Mutating a nanobody against a Ktedonobacter response regulator

The target was a response regulator transcription factor from Ktedonobacter, possibly a single domain of it.

Target sequence: MTFRQNALDPLSAREQDVLHLLTRGASNQDIAEALTVTTDTIKHHVANILSKLEVTNRTQAVARARALGLLSQGE

Starting nanobody, numbered sequentially along the chain: EVQLVESGGGLVQPGGSLRLSCAASGFTSSDAIMSWVRQAPGKGLEWVSYIDDYNGYKNYADSVKGRFTISRDNSKNTLYLQMNSLRAEDTASYYCARIELTSHSSVVWGQGTLVTVSS

Co-folded model of the target and the binder:
Amino acid sequence: MTFRQNALDPLSAREQDVLHLLTRGASNQDIAEALTVTTDTIKHHVANILSKLEVTNRTQAVARARALGLLSQGE
Amino acid sequence: EVQLVESGGGLVQPGGSLRLSCAASGFTSSDAIMSWVRQAPGKGLEWVSYIDDYNGYKNYADSVKGRFTISRDNSKNTLYLQMNSLRAEDTASYYCARIELTSHSSVVWGQGTLVTVSS
């Protein structure tokens, strides 16, 4: 069992989708197209994700998310 | 080149069900995201759902969660959207889209299929 839903994870549902796509190597443009929003919207989501995970770049965000179990879903 | 063809739209009563299909061809990799997007009359585009074509990770807009199910059949390269408990507000043209993650490919759209939910 993962702890992906522990109280230390304040990510919104949309931020969780963005984080998933970040872990797949998607660019901000890819994510914007997949979720039907602008790239500026995605940049804001990425910034919020970095802040909420207390990291400074997307590589660290992916590593942190995996360590916290935030990427488990589809059960 | 990648091609997407939607089918399965039509007229249905409130509370009814439809299954949309999106047949995909012309790609050589499963490293992509497939999405359903809809446009109601007089409205902008609304994202409905996506599925990660590689690992099956999926999610839904709140407006359809619990009623719609996205899935795919790997053997036929076909994306599905099962729509249950349909409501008048689900009336829209439904489009599938494919976003290649491996590099600089633009998104590919289908031509859409119309769903009308009416008494």

All structures, gains and losses described here were computed, not measured.

The first mutant changed the nanobody's tyrosine 57 to aspartate and valine 107 to isoleucine. Tyr57, in CDR2, had rested against the target's His20 and Gln73, and Val107, in CDR3, against its Glu33. Predicted affinity fell sharply, so the starting design was kept. The model gave no reliable complex, but an aspartate here would have lacked the ring's surface and may have been repelled by the target's nearby Asp17.

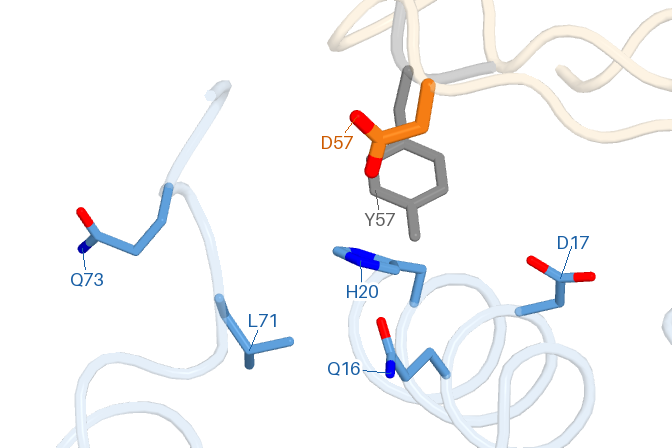
Tyrosine 57 (gray) to aspartate (orange), with target residues including Asp17, His20 and Gln73 in blue. These views use one predicted model apiece and draw its polar contacts as dashes; the description keeps to bonds found in a majority of the models.

Next came tyrosine 50 to phenylalanine in CDR2 and isoleucine 99 to valine in CDR3. Tyr50 had hydrogen-bonded to target Asp17 and lain against it and Leu35, while Ile99 had touched target Asp30, Glu33 and Ala34. Predicted affinity rose, and both mutations were carried forward. The smaller residues kept the same neighbors, although Phe50 lost the hydrogen bond, and the nanobody's Tyr57 now settled against Asp17. Removing the hydroxyl may have given Tyr57 better access to that aspartate, but the valine could also have contributed.

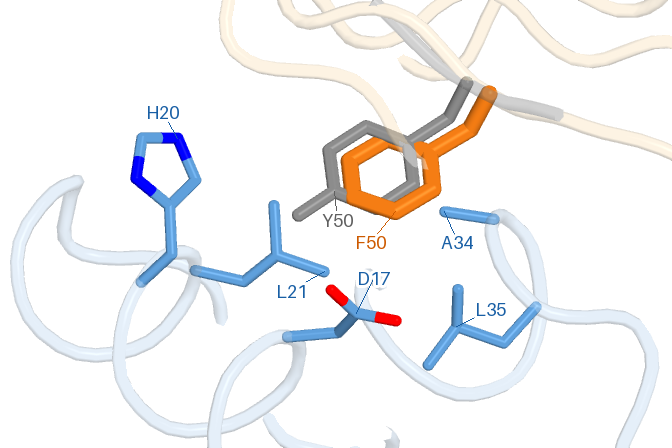
Tyrosine 50 to phenylalanine, near target Asp17, Leu21 and Leu35.

On that background, serine 35 went to glycine, glutamate 100 to arginine and leucine 101 to asparagine. Ser35 had hydrogen-bonded to the backbone of target Ala34, Glu100 had grazed target Asp30, and Leu101 had covered target Arg24, Ala26 and Asp30. The mutant was far inferior by the score and was dropped. No dependable structure emerged, though losing the serine's hydroxyl and making the leucine site polar were both plausible costs.

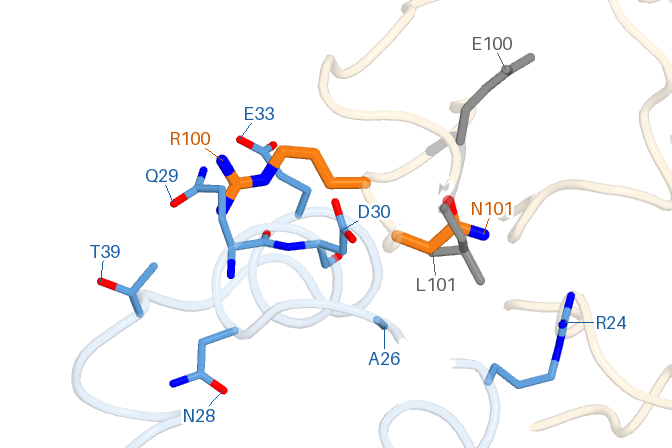
Leucine 101 to asparagine and glutamate 100 to arginine, overlaid on the earlier design's pose near target Arg24, Ala26 and Asp30.

Another mutant combined tyrosine 57 to tryptophan, glutamate 100 to aspartate and serine 105 to proline. In the best design so far, Tyr57 hydrogen-bonded to target Asp17 and lay against it and His20. Glu100 only brushed target Asp30, and Ser105 had no lasting contact. The set was predicted to be very harmful. The model could not place the nanobody with confidence. Tryptophan may have been unable to stand in for the tyrosine hydroxyl, or the CDR3 mutations may have disturbed their loop.

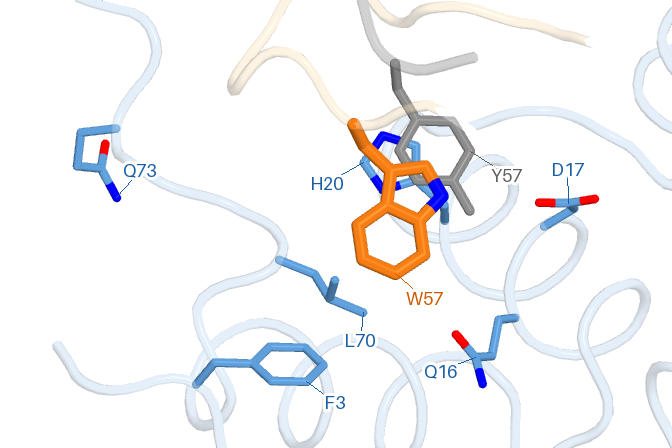
Tyrosine 57 to tryptophan, with target Asp17, His20 and Gln73.

Aspartate 52 to asparagine was then tried with tyrosine 57 to glycine and leucine 101 to valine. Asp52, in CDR2, had made a salt bridge to target Arg24 and a hydrogen bond to His20. Tyr57 had engaged target Asp17 and His20, and Leu101 the patch around target Ala26. Predicted affinity decreased steeply. There was no trustworthy complex to inspect, and with a charge, a ring and some hydrophobic reach removed together, the blame could not be divided.

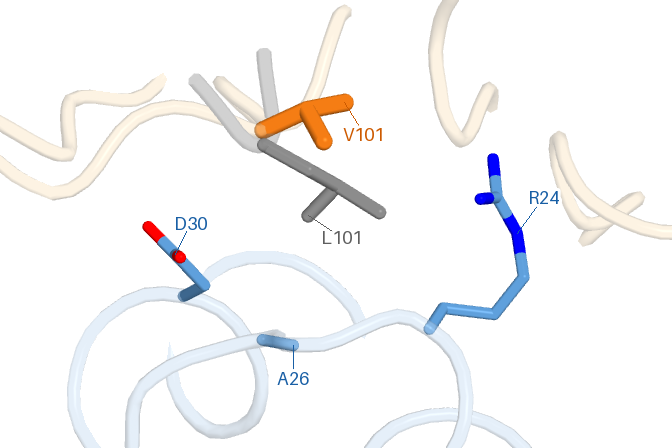
Leucine 101 to valine, placed on the earlier design's pose beside target Arg24, Ala26 and Asp30.

The sixth mutant returned phenylalanine 50 to tyrosine and changed tyrosine 54 to glutamate. Phe50 had contacted target Asp17 and Leu35, and Tyr54, also in CDR2, had leaned on target Arg24. By the model, this mutant was less likely to bind than the best design so far. Tyr50 regained its hydrogen bond to Asp17 and Glu54 formed a salt bridge with Arg24, yet the nanobody's Tyr57 lost its hold on Asp17. This suggested that the two tyrosines competed for the aspartate, although a cost from the glutamate could not be excluded.

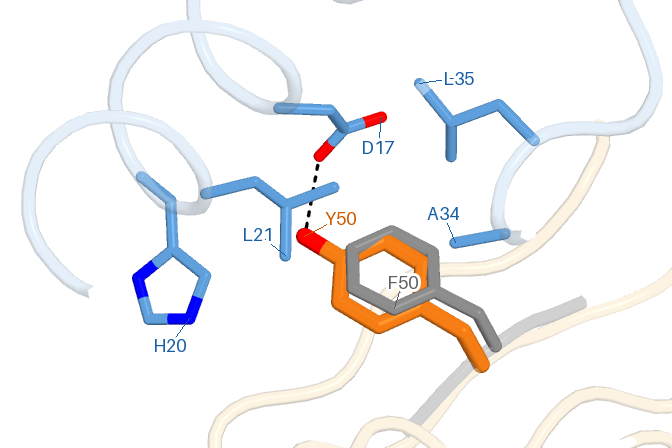
Phenylalanine 50 to tyrosine, near target Asp17, Leu21 and Leu35.

Tyrosine 57 to threonine was paired with serine 105 to asparagine. The tyrosine had contacted target Asp17 and His20, whereas the serine had no regular partner. Predicted affinity fell a long way. No convincing binding mode was found, perhaps because threonine's hydroxyl sits too close to the backbone to reach where tyrosine's had.

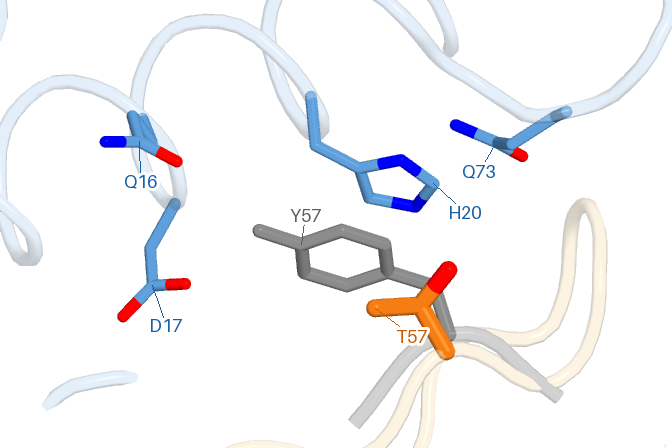
Tyrosine 57 to threonine, superimposed on the earlier design's pose with target Asp17 and His20.

The next pair was tyrosine 57 to asparagine and leucine 101 to glutamate. These replaced the ring beside target Asp17 and His20 and the hydrophobic cover over target Arg24, Ala26 and Asp30. The result was much inferior by the score. Its placement was uncertain, but asparagine offered less surface, and glutamate may have brought negative charge too near Asp30.

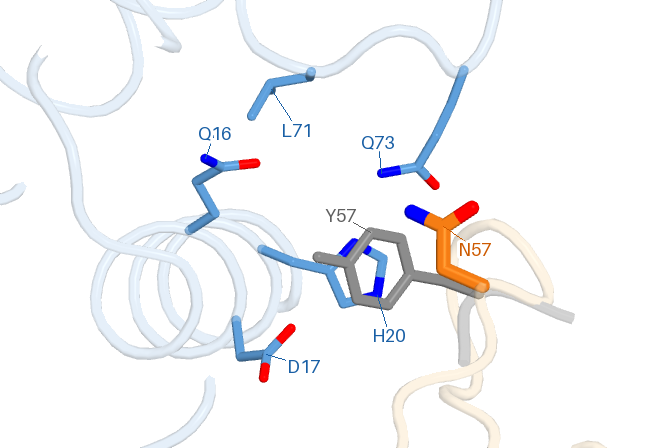
Tyrosine 57 to asparagine, laid over the earlier design's pose near target Asp17, His20 and Leu71.

Tyrosine 54 to glutamine and tyrosine 57 to histidine followed. Tyr54 had touched target Arg24, and Tyr57 target Asp17 and His20. Predicted affinity decreased greatly. Gln54 stayed against Arg24 and added a hydrogen bond to it, while His57 retained His20 but lost Asp17. That loss was the likelier cause, and it suggested that a ring alone was not enough at position 57.

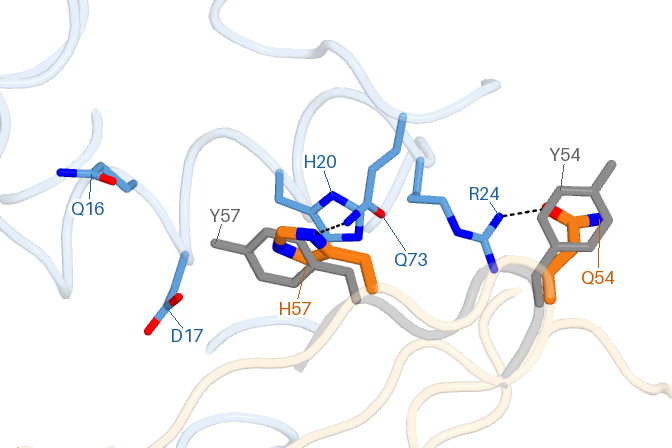
Tyrosine 57 to histidine and tyrosine 54 to glutamine, with target Asp17, His20 and Arg24.

The tenth mutant joined alanine 32 to glutamine, in CDR1, with tyrosine 57 to asparagine. Ala32 had scarcely reached target Arg24, while Tyr57 had lain against target Asp17 and His20. The model rated it far less likely to bind. It gave no reliable complex, like the earlier Asn57 mutant, which pointed toward the shared mutation without clearing the bulkier Gln32.

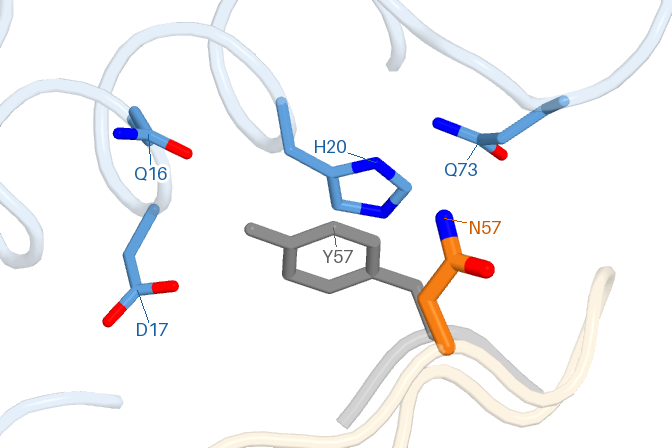
Tyrosine 57 to asparagine, overlaid on the earlier design's pose beside target Asp17, His20 and Gln73.

Asparagine 55 to alanine came with leucine 101 to proline. Asn55 had skimmed target His20, Arg24 and Gln73, and Leu101 had spanned target Arg24, Ala26 and Asp30. Together they were predicted to be strongly harmful. Ala55 still brushed His20 and Gln73, but Pro101 no longer reached Asp30, and the nanobody's Ile33 lost contact with target Ala34. Proline's short, constrained ring may have altered how CDR3 and its neighbors sat.

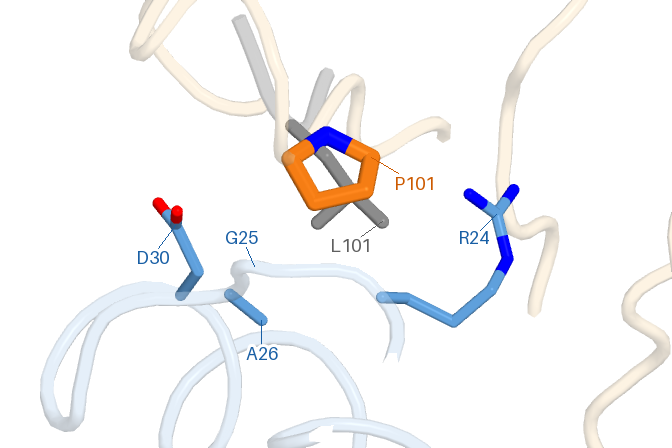
Leucine 101 to proline, next to target Arg24, Ala26 and Asp30.

Still on the Phe50 and Val99 background, aspartate 31 went to asparagine and valine 107 to alanine. Asp31, in CDR1, had formed a salt bridge with target Arg24, and Val107 had touched target Glu33. Predicted affinity increased, making this the best design so far. Asn31 held Arg24 through a hydrogen bond instead, while Ala107 kept its contact with Glu33 and added a backbone hydrogen bond. The smaller side chain may have let the main chain approach, though neither mutation was tested alone.

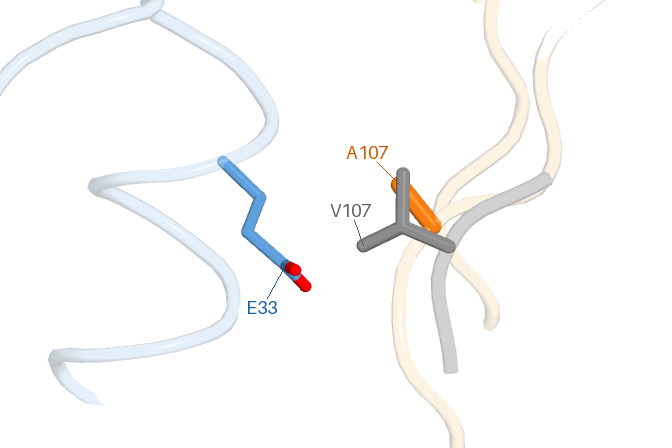
Valine 107 to alanine, beside target Glu33.

That design received leucine 101 to methionine and serine 105 to proline. Leu101 had rested on target Arg24, Ala26 and Asp30, and Ser105 had lightly touched target Glu33. Predicted affinity fell, and neither was kept. Met101 retained Arg24 and Ala26 but lost Asp30, which Pro105 now contacted. The framework's Trp47 also lost a hydrogen bond to the backbone of target Ala34. Leucine's branched shape may have fitted better than flexible methionine, or the proline may have shifted the loop.

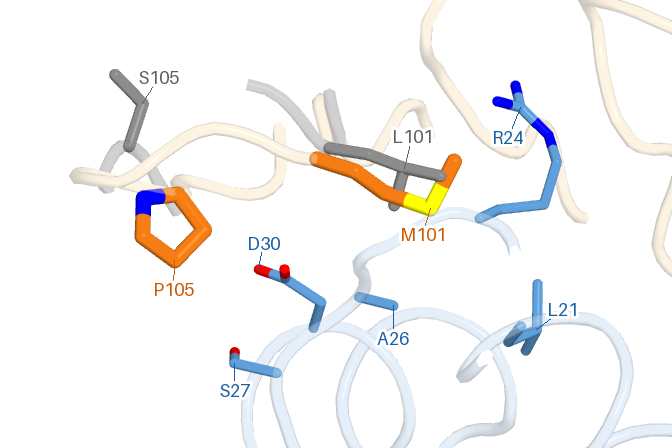
Leucine 101 to methionine and serine 105 to proline, with target Arg24, Ala26 and Asp30.

The following mutant changed serine 30 to asparagine, aspartate 53 to leucine and tyrosine 54 to leucine. Ser30 had grazed target Arg24, Asp53 had no consistent contact, and Tyr54 had lain against Arg24. It was superior by the score, and all three mutations were carried forward. The new residues had much the same contacts as the old, so those did not explain the gain. Elsewhere, His104 in CDR3 now touched and hydrogen-bonded to target Asp30, possibly an indirect benefit.

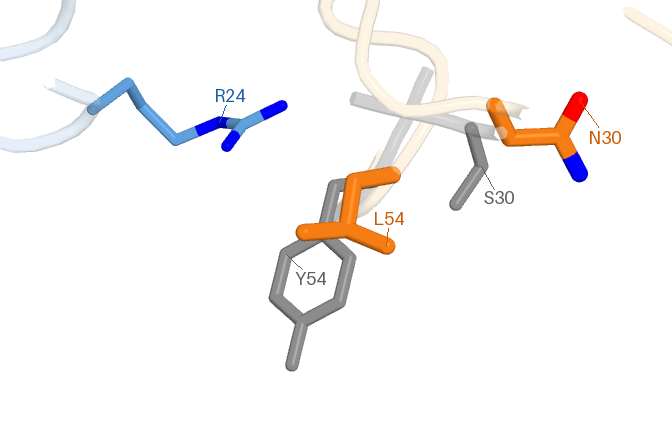
Tyrosine 54 to leucine and serine 30 to asparagine, around target Arg24.

Aspartate 52 to lysine was then combined with tyrosine 57 to leucine. Asp52 had bonded to target His20 and Arg24, while Tyr57 had contacted target Asp17, His20 and now Ser72. Predicted affinity fell drastically. The model settled on no credible arrangement. Lysine probably turned attraction to Arg24 into repulsion, and leucine's side chain could not hydrogen-bond to Asp17.

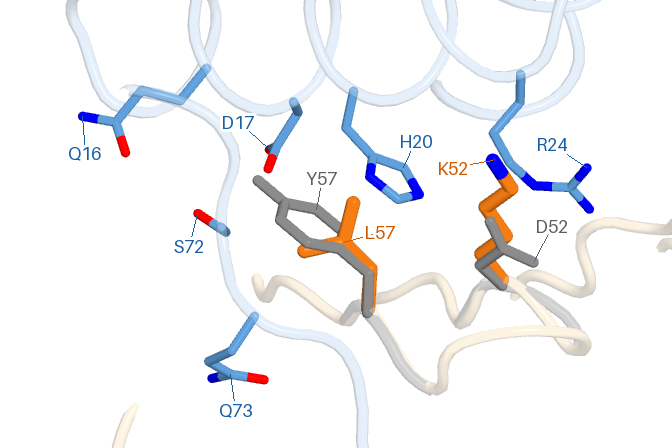
Tyrosine 57 to leucine and aspartate 52 to lysine, set on the earlier design's pose near target Asp17, His20 and Arg24.

Another mutant carried serine 35 to lysine and serine 105 to phenylalanine. Ser35 had hydrogen-bonded to the backbone of target Ala34, and Ser105 had just reached target Asp30 and Glu33. The pair was predicted to be very harmful. Lys35 bonded instead to target Thr36 and the Glu33 backbone, and Phe105 found no stable partner. Meanwhile, the nanobody's Leu45 lost target Thr36, its Trp47 lost the bond to Ala34, and its Val99 lost Asp30. The long lysine may have wedged apart a closely fitting region.

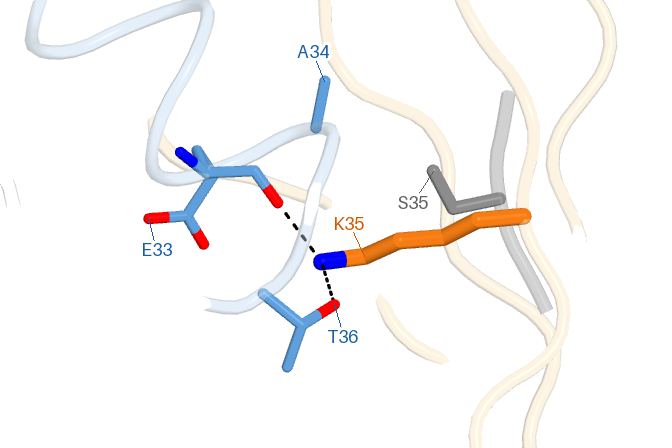
Serine 35 to lysine, with target Glu33, Ala34 and Thr36.

Tyrosine 57 to arginine was tested with serine 106 to glutamate. Tyr57 had hydrogen-bonded to target Asp17 and lain against it, His20 and Ser72, while Ser106 had marginal contact with target Gln29 and Glu33. By the model, the mutant was much less likely to bind. Arg57 made a salt bridge to Asp17 and kept His20, but lost the close fit against Asp17 and Ser72. Glu106 remained peripheral. Charge pairing apparently did not replace tyrosine's shape, although repulsion between Glu106 and target Glu33 may also have mattered.

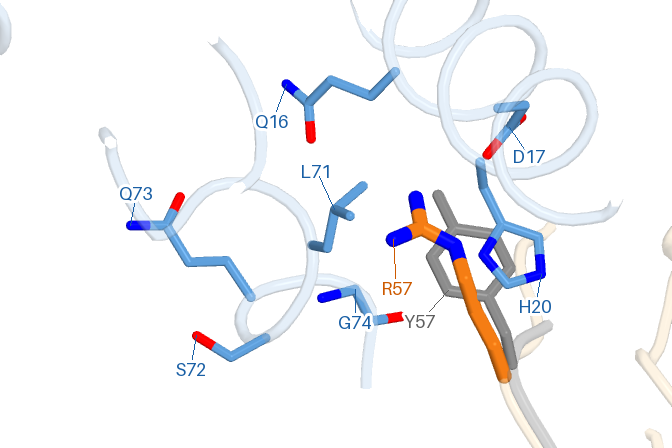
Tyrosine 57 to arginine, among target Asp17, His20 and Ser72.

The best design overall was the fourteenth mutant, with a predicted affinity far above that of the start and a confidently modelled interface. It had acquired Asn30, Asn31, Phe50, Leu53, Leu54, Val99 and Ala107.

Final sequence: EVQLVESGGGLVQPGGSLRLSCAASGFTSNNAIMSWVRQAPGKGLEWVSFIDLLNGYKNYADSVKGRFTISRDNSKNTLYLQMNSLRAEDTASYYCARVELTSHSSAVWGQGTLVTVSS

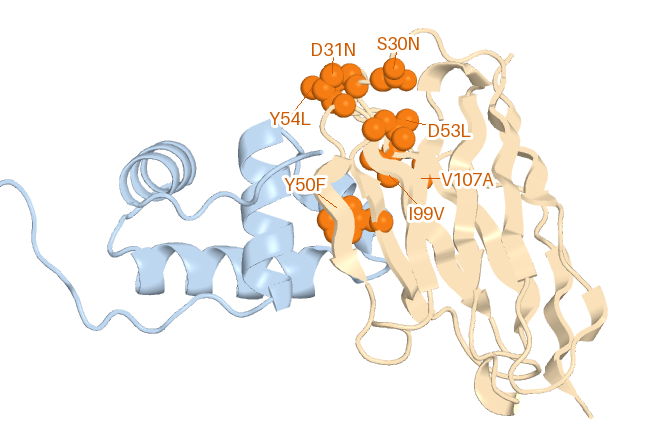
The final complex, with the target pale blue, the nanobody pale orange and side chains that differ from the start as orange spheres.

Around the target's Asp17 and His20, the predictions favored a binder with tyrosine at 57, supplying both a ring and a hydroxyl, supported by phenylalanine at 50 and a hydrogen bond from Asn59. At target Arg24, they favored an acidic residue at 52, a hydrogen-bonding one at 31 and a hydrophobic one at 54. Along the target's Ala26 to Ala34 stretch, the preferred CDR3 had leucine at 101, compact valine and alanine at 99 and 107, and His104 bonding to target Asp30. A small Ser35, together with the binder's Ile33, Leu45 and Trp47, held the target's Ala34 to Thr36.

The predictions argued against replacing the binder's Tyr57, Leu101, Asp52 or Ser35, since every mutant that did so fared worse, though always with other mutations present. They also disfavored buying a new salt bridge or hydrogen bond at the expense of a close fit nearby.